Side-chain replacements in a minibinder against a DUF2383 domain protein

The starting design is an 85-residue minibinder with three helices and an acidic loop before the third. It lies against a mostly helical face of a DUF2383 domain-containing protein from Pirellulaceae. All structures and binding outcomes here are computed, and none has been measured.

Target sequence: MDTHATDRNNVSPIVAEVIQGLHEFQMVLVDSAGKVTDTDVAQQLFSLAHQHGEVERQLRLMSHTIAQDPPTQPSPFLNQIYSLGARLRRFGDFSNSQHLLCEIIQNEDRMIRRFRMLIEQITDIKWRRRLARQLDHLLEVRERLCRFGKCTAPRDGRTSTMPTN

Starting binder: SEERIKKLAKLLKEVEEAAAELYQIFKHGPLSSSERRSIARRIYDLMDIGDKLKDKAEKEGDDDDDDDDEDDDYDDNFFFFFFRR

In silico complex, binder last:
Amino acid sequence: MDTHATDRNNVSPIVAEVIQGLHEFQMVLVDSAGKVTDTDVAQQLFSLAHQHGEVERQLRLMSHTIAQDPPTQPSPFLNQIYSLGARLRRFGDFSNSQHLLCEIIQNEDRMIRRFRMLIEQITDIKWRRRLARQLDHLLEVRERLCRFGKCTAPRDGRTSTMPTN
Amino acid sequence: SEERIKKLAKLLKEVEEAAAELYQIFKHGPLSSSERRSIARRIYDLMDIGDKLKDKAEKEGDDDDDDDDEDDDYDDNFFFFFFRR
Repeated sequence: MDTHATDRNNVSPIVAEVIQGLHEFQMVLVDSAGKVTDTDVAQQLFSLAHQHGEVERQLRLMSHTIAQDPPTQPSPFLNQIYSLGARLRRFGDFSNSQHLLCEIIQNEDRMIRRFRMLIEQITDIKWRRRLARQLDHLLEVRERLCRFGKCTAPRDGRTSTMPTN
Repeated sequence: SEERIKKLAKLLKEVEEAAAELYQIFKHGPLSSSERRSIARRIYDLMDIGDKLKDKAEKEGDDDDDDDDEDDDYDDNFFFFFFRR
């Protein structure tokens, strides 16, 4: 039974935090896509950014009664994303994208853990199910990134990526 | 109305075509670092505009029937211009 009551109970602070983190990470991913020379890696970064945008959209729909909330106060979760952005801005271009992919995957794991915590606080069964499907999509993208990073050779032409090892 | 839905669909197609053209430039053009980053931001901005146009077209498309719980809309909401080229 889809209801309007679940998002005003006890999830507003974590929902706002995750929405902000998803948005900030999207910006990091797009900026990174512009810095990698391997277009296959850039395509994965765009795809990941788009998937995070979809999750953000679902969370905003669920919480439309709090959509105008100010940003939450800084948190260890958000600070990790800001720190990642600051570290990656130091690099102008990535001809070898393995370090970038490692950093992205580590932050994706933090994002997934925080999103799972959010889902555990949702009491509306329809929204909990919808968000669990989004979590499955994030896990699929994460696994693809892990396999893709292992296929990226530092010296080789990047046009023929190996989707599996 | 039907007229507004057709206008939104035409705009969405134009946005998708522009994004695909920018992606080809991003993928194949010789670009400076600043040009590459600028184009990457433009591509993402177009993806965002496209998503907003899809949302607006859905609202115009009348929602009096339940969207019964087949919610594999992951592929429907995904912007496929990266995979068509």

The binder's second helix supplies much of the interface. Its Ala40 and Ile43 join Phe26 of the first helix around target Phe46, while Tyr44 hydrogen-bonds to target Gln26 and rests against Met27 and Val30. Binder Met47, Phe78 and Phe79 meet target His50. Toward the edges, binder Arg36 hydrogen-bonds to the backbone of target Val36, and binder Asp55 and Asp71 form salt bridges with target Arg57 and Arg133. Each mutant below is compared with the parent, the best design so far.

The mutant Y44L+D51A+Y74I is predicted to bind worse. Leu44 cannot make the tyrosine's hydrogen bond to target Gln26, and it lies against Phe46, Ala49 and His50 as the binder moves. Ala51 removes a negative charge near target Glu54, and Ile74 gives up the contact with target His137. Any relief of charge repulsion seems outweighed, though the three effects cannot be separated here.

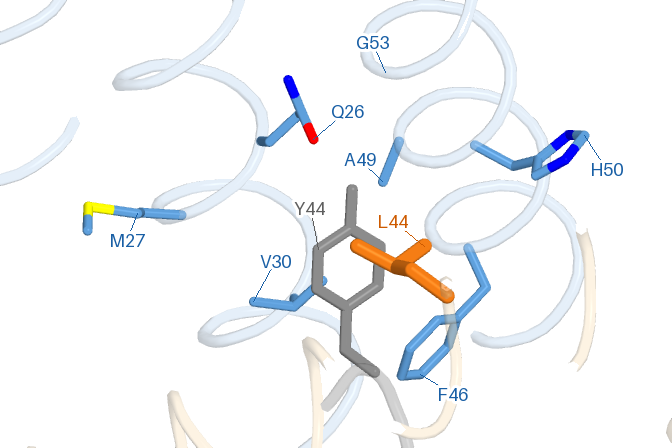
Y44L near target Gln26, Val30, Phe46 and His50, with the old side chain gray, the new one orange and target residues blue. The close-ups each come from a single predicted structure, whose polar contacts are dashed; a bond that most other predictions lack is treated as absent in the text.

M47Y is predicted to impair binding. Tyr47 touches target His50 as the methionine did, but the binder repositions and its Phe79 leaves that histidine. A rigid ring may fit this space less easily than a flexible methionine.

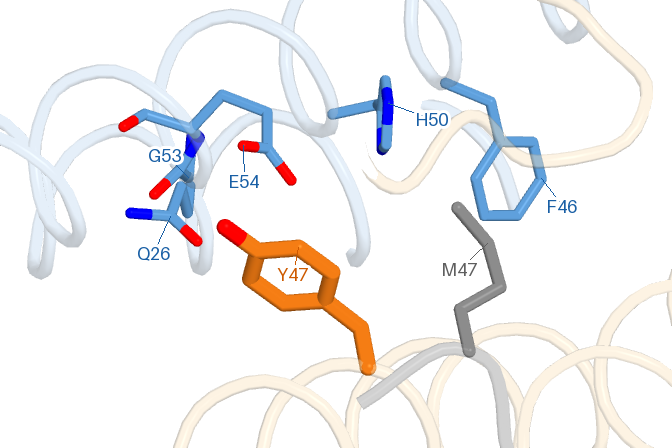
M47Y beside target Phe46, His50 and Glu54.

With R37E, predicted binding is essentially unchanged, so the parent stays. Glu37 lies against target Gly34 and Lys35 just as the arginine did, and binder Lys59 gains a hydrogen bond to target His64. Reversing the charge beside a lysine might look helpful, but this contact appears to depend little on charge.

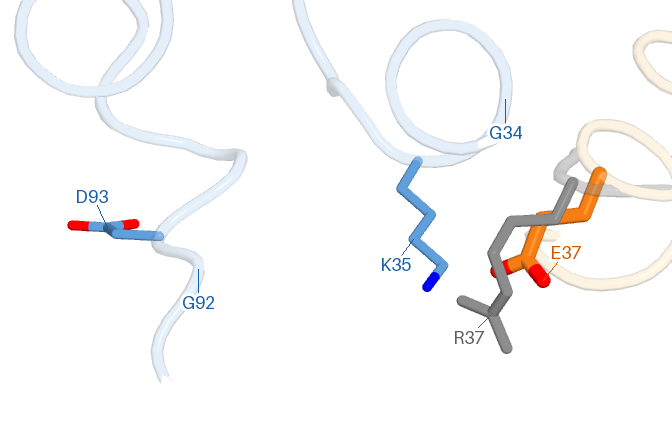
R37E beside target Gly34 and Lys35.

Y44L alone is predicted to weaken binding. Leucine again trades target Gln26, Met27 and Val30 for Phe46, Ala49 and His50. The binder settles differently, gaining some contacts but losing the hydrogen bond from its Arg36 to the target backbone. Tyrosine's long ring and hydroxyl probably set the helix in place in a way that a shorter nonpolar group cannot.

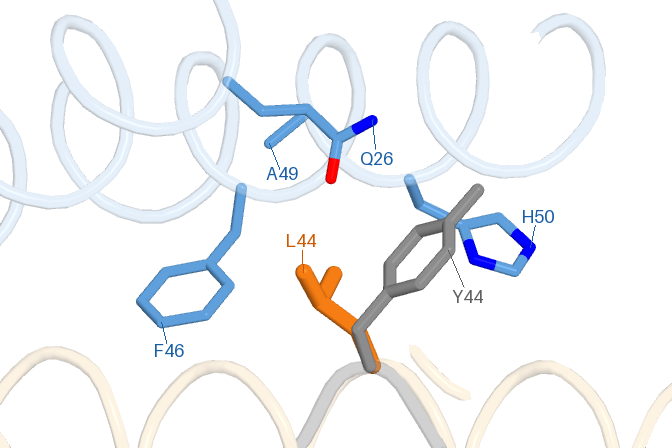
Y44L near target Gln26, Phe46, Ala49 and His50, with the old binder overlaid on the new pose.

For R37E+R41K+D71L, the prediction is much worse binding, and no reliable complex emerges. In the parent, Arg41 only grazes target Val30, while Asp71 pairs with target Arg133, a salt bridge leucine cannot form. Since R37E was tolerated alone, the other replacements or the combination are the likely cause.

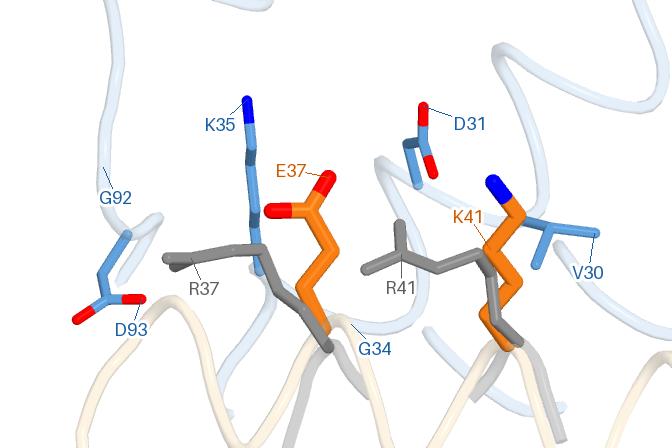
R37E and R41K near target Val30, Asp31, Gly34 and Lys35, with the mutant overlaid on the parent's pose.

Y44E is predicted to impair binding severely, leaving the binder's placement uncertain. Glutamate can accept hydrogen bonds, but it would put a charge where the ring covered target Met27 and Val30. Together with the leucine result, this suggests that the site needs aromatic bulk as well as a polar tip.

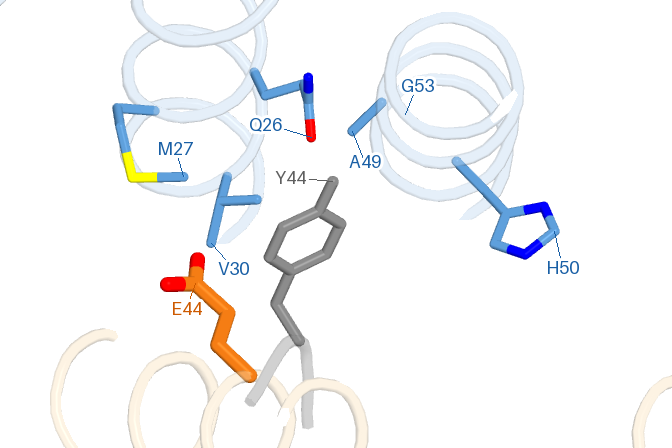
Y44E near target Gln26, Met27 and Val30, with the mutant overlaid on the parent's pose.

D48R is predicted to improve binding. Asp48, on the second helix, had no lasting contact with the target. With some movement of the binder, the longer arginine reaches target Gly53, lying against it and hydrogen-bonding to its backbone. Glycine leaves its backbone accessible, and a positive charge may also suit the neighborhood of target Glu54. This mutant becomes the parent.

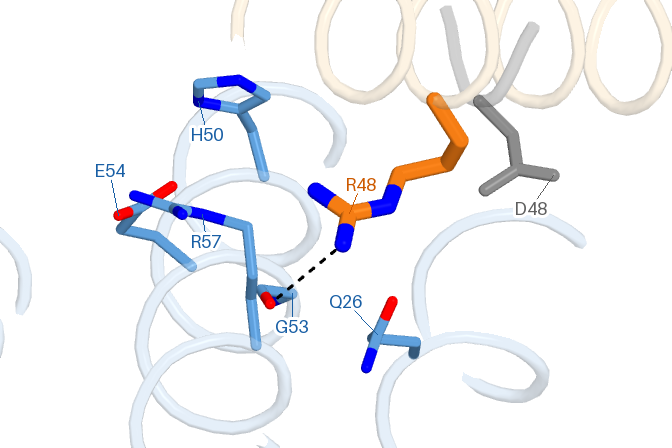
D48R near target Gly53, Glu54 and Arg57.

Adding Y23W+D55S+N77D gives better predicted binding. On the first helix, Tyr23 only brushed target Thr39 and Gln43, whereas the broader Trp23 sits against Gln43 and Phe46. Binder Tyr44 now touches Phe46 too. Ser55 gives up the salt bridge to target Arg57, and position 77 stays clear of the target. Fuller burial of Phe46 is a plausible reason for the gain, although no replacement is isolated. All three are carried forward with Arg48.

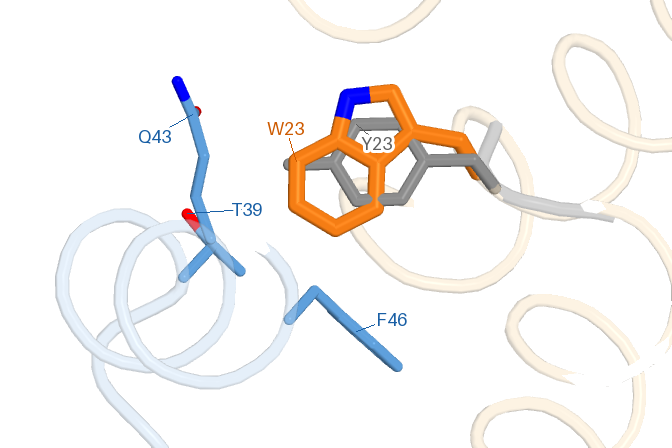
Y23W beside target Thr39, Gln43 and Phe46.

E58Q+F79I+F80A makes no appreciable difference to predicted binding and is not kept. On the third helix, Ile79 touches target Ser47 where the phenylalanine touched His50. Positions 58 and 80 do not engage the target in either design, which may explain their tolerance.

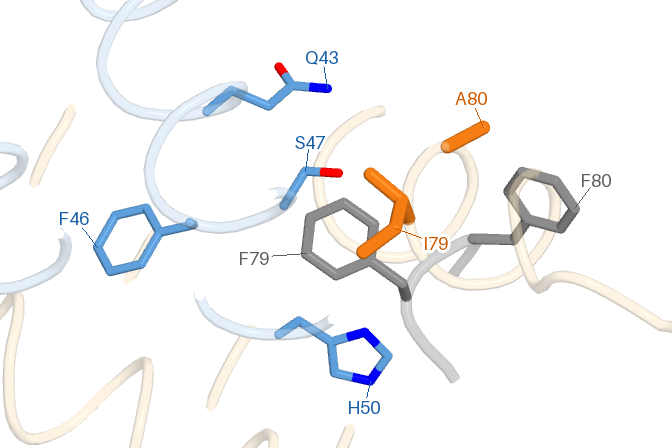
F79I and F80A near target Phe46, Ser47 and His50.

The mutant K52H+E58Q+D72Y is predicted to bind about as well as the parent, which remains in place. Positions 52 and 58 stay out of contact. In the loop, Tyr72 reaches target His137, while binder Asp71 leaves target Arg133. One peripheral contact replaces another with no evident benefit.

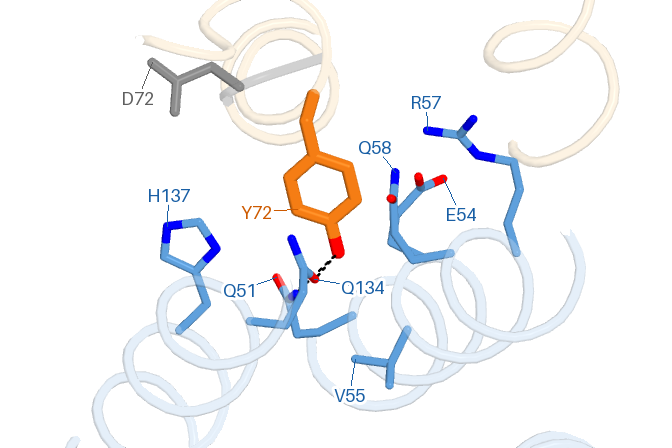
D72Y near target Gln134 and His137.

K52H by itself leaves predicted binding level and is also set aside. Neither lysine nor histidine holds a contact with the target. Binder Asp71 again parts from target Arg133, suggesting that this loop contact is worth little.

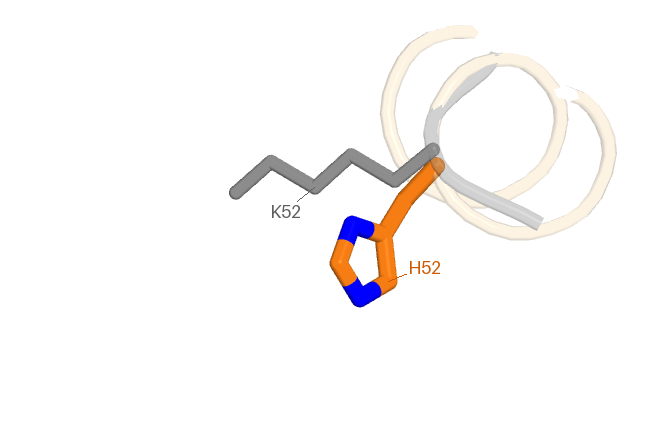
K52H, with no target residue close enough to be drawn.

R41S+D76L+F79T is predicted to bind much like the parent and is not adopted. Ser41 loses the salt bridge that Arg41 makes with target Asp31 in this parent. Leu76 only skims the target, and Thr79 exchanges His50 for a faint touch on Ser47. Meanwhile, binder Met47 gains target Phe46. The lost contacts are apparently either minor or compensated.

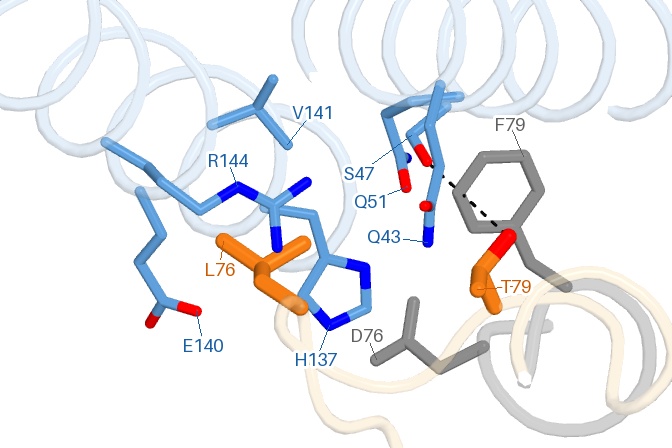
D76L and F79T near target Ser47, Gln51 and Glu140, with the old binder overlaid on the new pose.

R36Y+R41A+D76E is predicted to bind far worse, with no dependable arrangement of the complex. The parent's Arg36 lies against target Gly34 and hydrogen-bonds to the Val36 backbone, which a stiff tyrosine may be unable to reproduce. Ala41 cannot pair with target Asp31, and Glu76 replaces a residue with only marginal contact. Because the previous mutant tolerated changes at 41 and 76, R36Y is the leading suspect, but it is not tested alone.

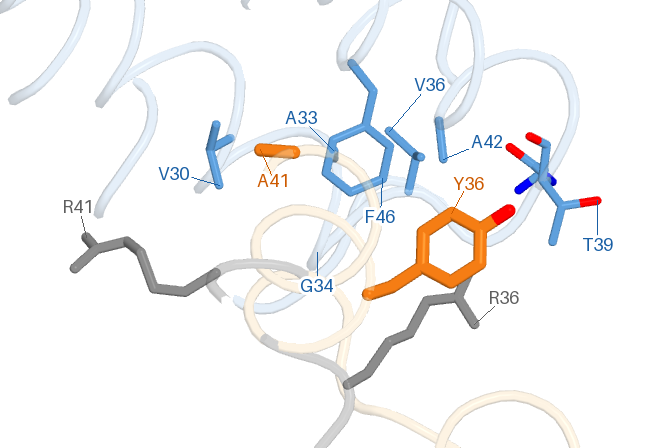
R36Y and R41A near target Val30, Gly34 and Val36, with the mutant overlaid on the parent's pose.

W23D causes a large drop in predicted binding. The small, charged aspartate loses target Phe46 and hardly reaches Gln43. The binder moves, and its Tyr44 loses both Phe46 and a hydrogen bond to the target's Ala49 backbone. This points to a need for a large ring at 23, though it does not establish how much tryptophan adds over tyrosine.

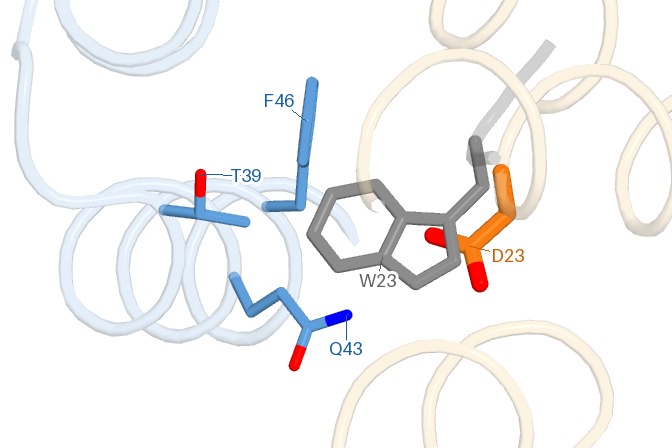
W23D beside target Thr39, Gln43 and Phe46.

Predicted binding holds steady with F79I, and the parent is retained. Isoleucine again touches target Ser47 instead of His50. As with the earlier isoleucine and threonine mutants, a ring appears unnecessary here.

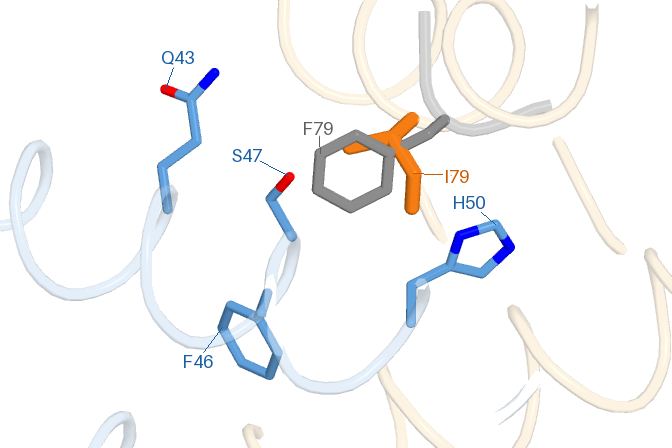
F79I near target Ser47 and His50.

D71I+Y74I+F82I has a neutral predicted effect and is not carried forward. Ile71 drops the contact with target Arg133, while positions 74 and 82 have no persistent partner before or after. The added aliphatic groups seem to find nothing to bury against.

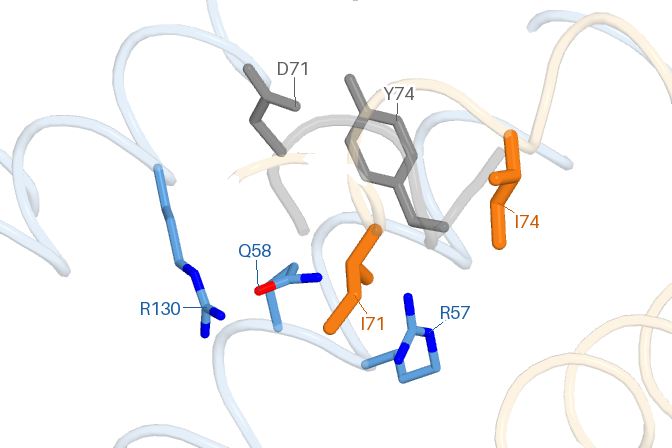
D71I and Y74I near target Arg57, Gln58 and Arg130, with the old binder overlaid on the new pose.

The best design overall is Y23W+D48R+D55S+N77D. It is predicted to bind far better than the starting design, and its interface is modelled with confidence.

Final binder: SEERIKKLAKLLKEVEEAAAELWQIFKHGPLSSSERRSIARRIYDLMRIGDKLKSKAEKEGDDDDDDDDEDDDYDDDFFFFFFRR

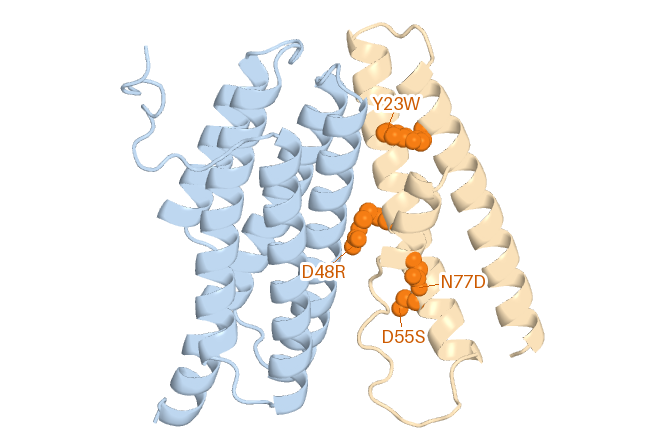
The final complex, with the target pale blue, the binder pale orange and the side chains that differ from the start as orange spheres.

Against this target, the predictions favor a nonpolar enclosure around Phe46, formed by binder Trp23, Phe26, Ala40, Ile43 and Tyr44. Position 23 is best served by a large aromatic group, and position 44 by tyrosine, which combines broad contact with hydrogen bonds to target Gln26 and the Ala49 backbone. Methionine is preferred to tyrosine at 47, beside target His50, and arginine to aspartate at 48, where it reaches target Gly53. Keeping Arg36 against the target's loop backbone also looks prudent, on less direct evidence.

The predictions argue against acidic side chains at 23 and 44, and against shortening Tyr44 to leucine. They show little reward for the changes tried at 37, 52 and 58, or for added hydrophobic groups in the acidic loop and third helix. Salt bridges at the rim appear less important than a close fit of the first two helices around target Phe46 and His50.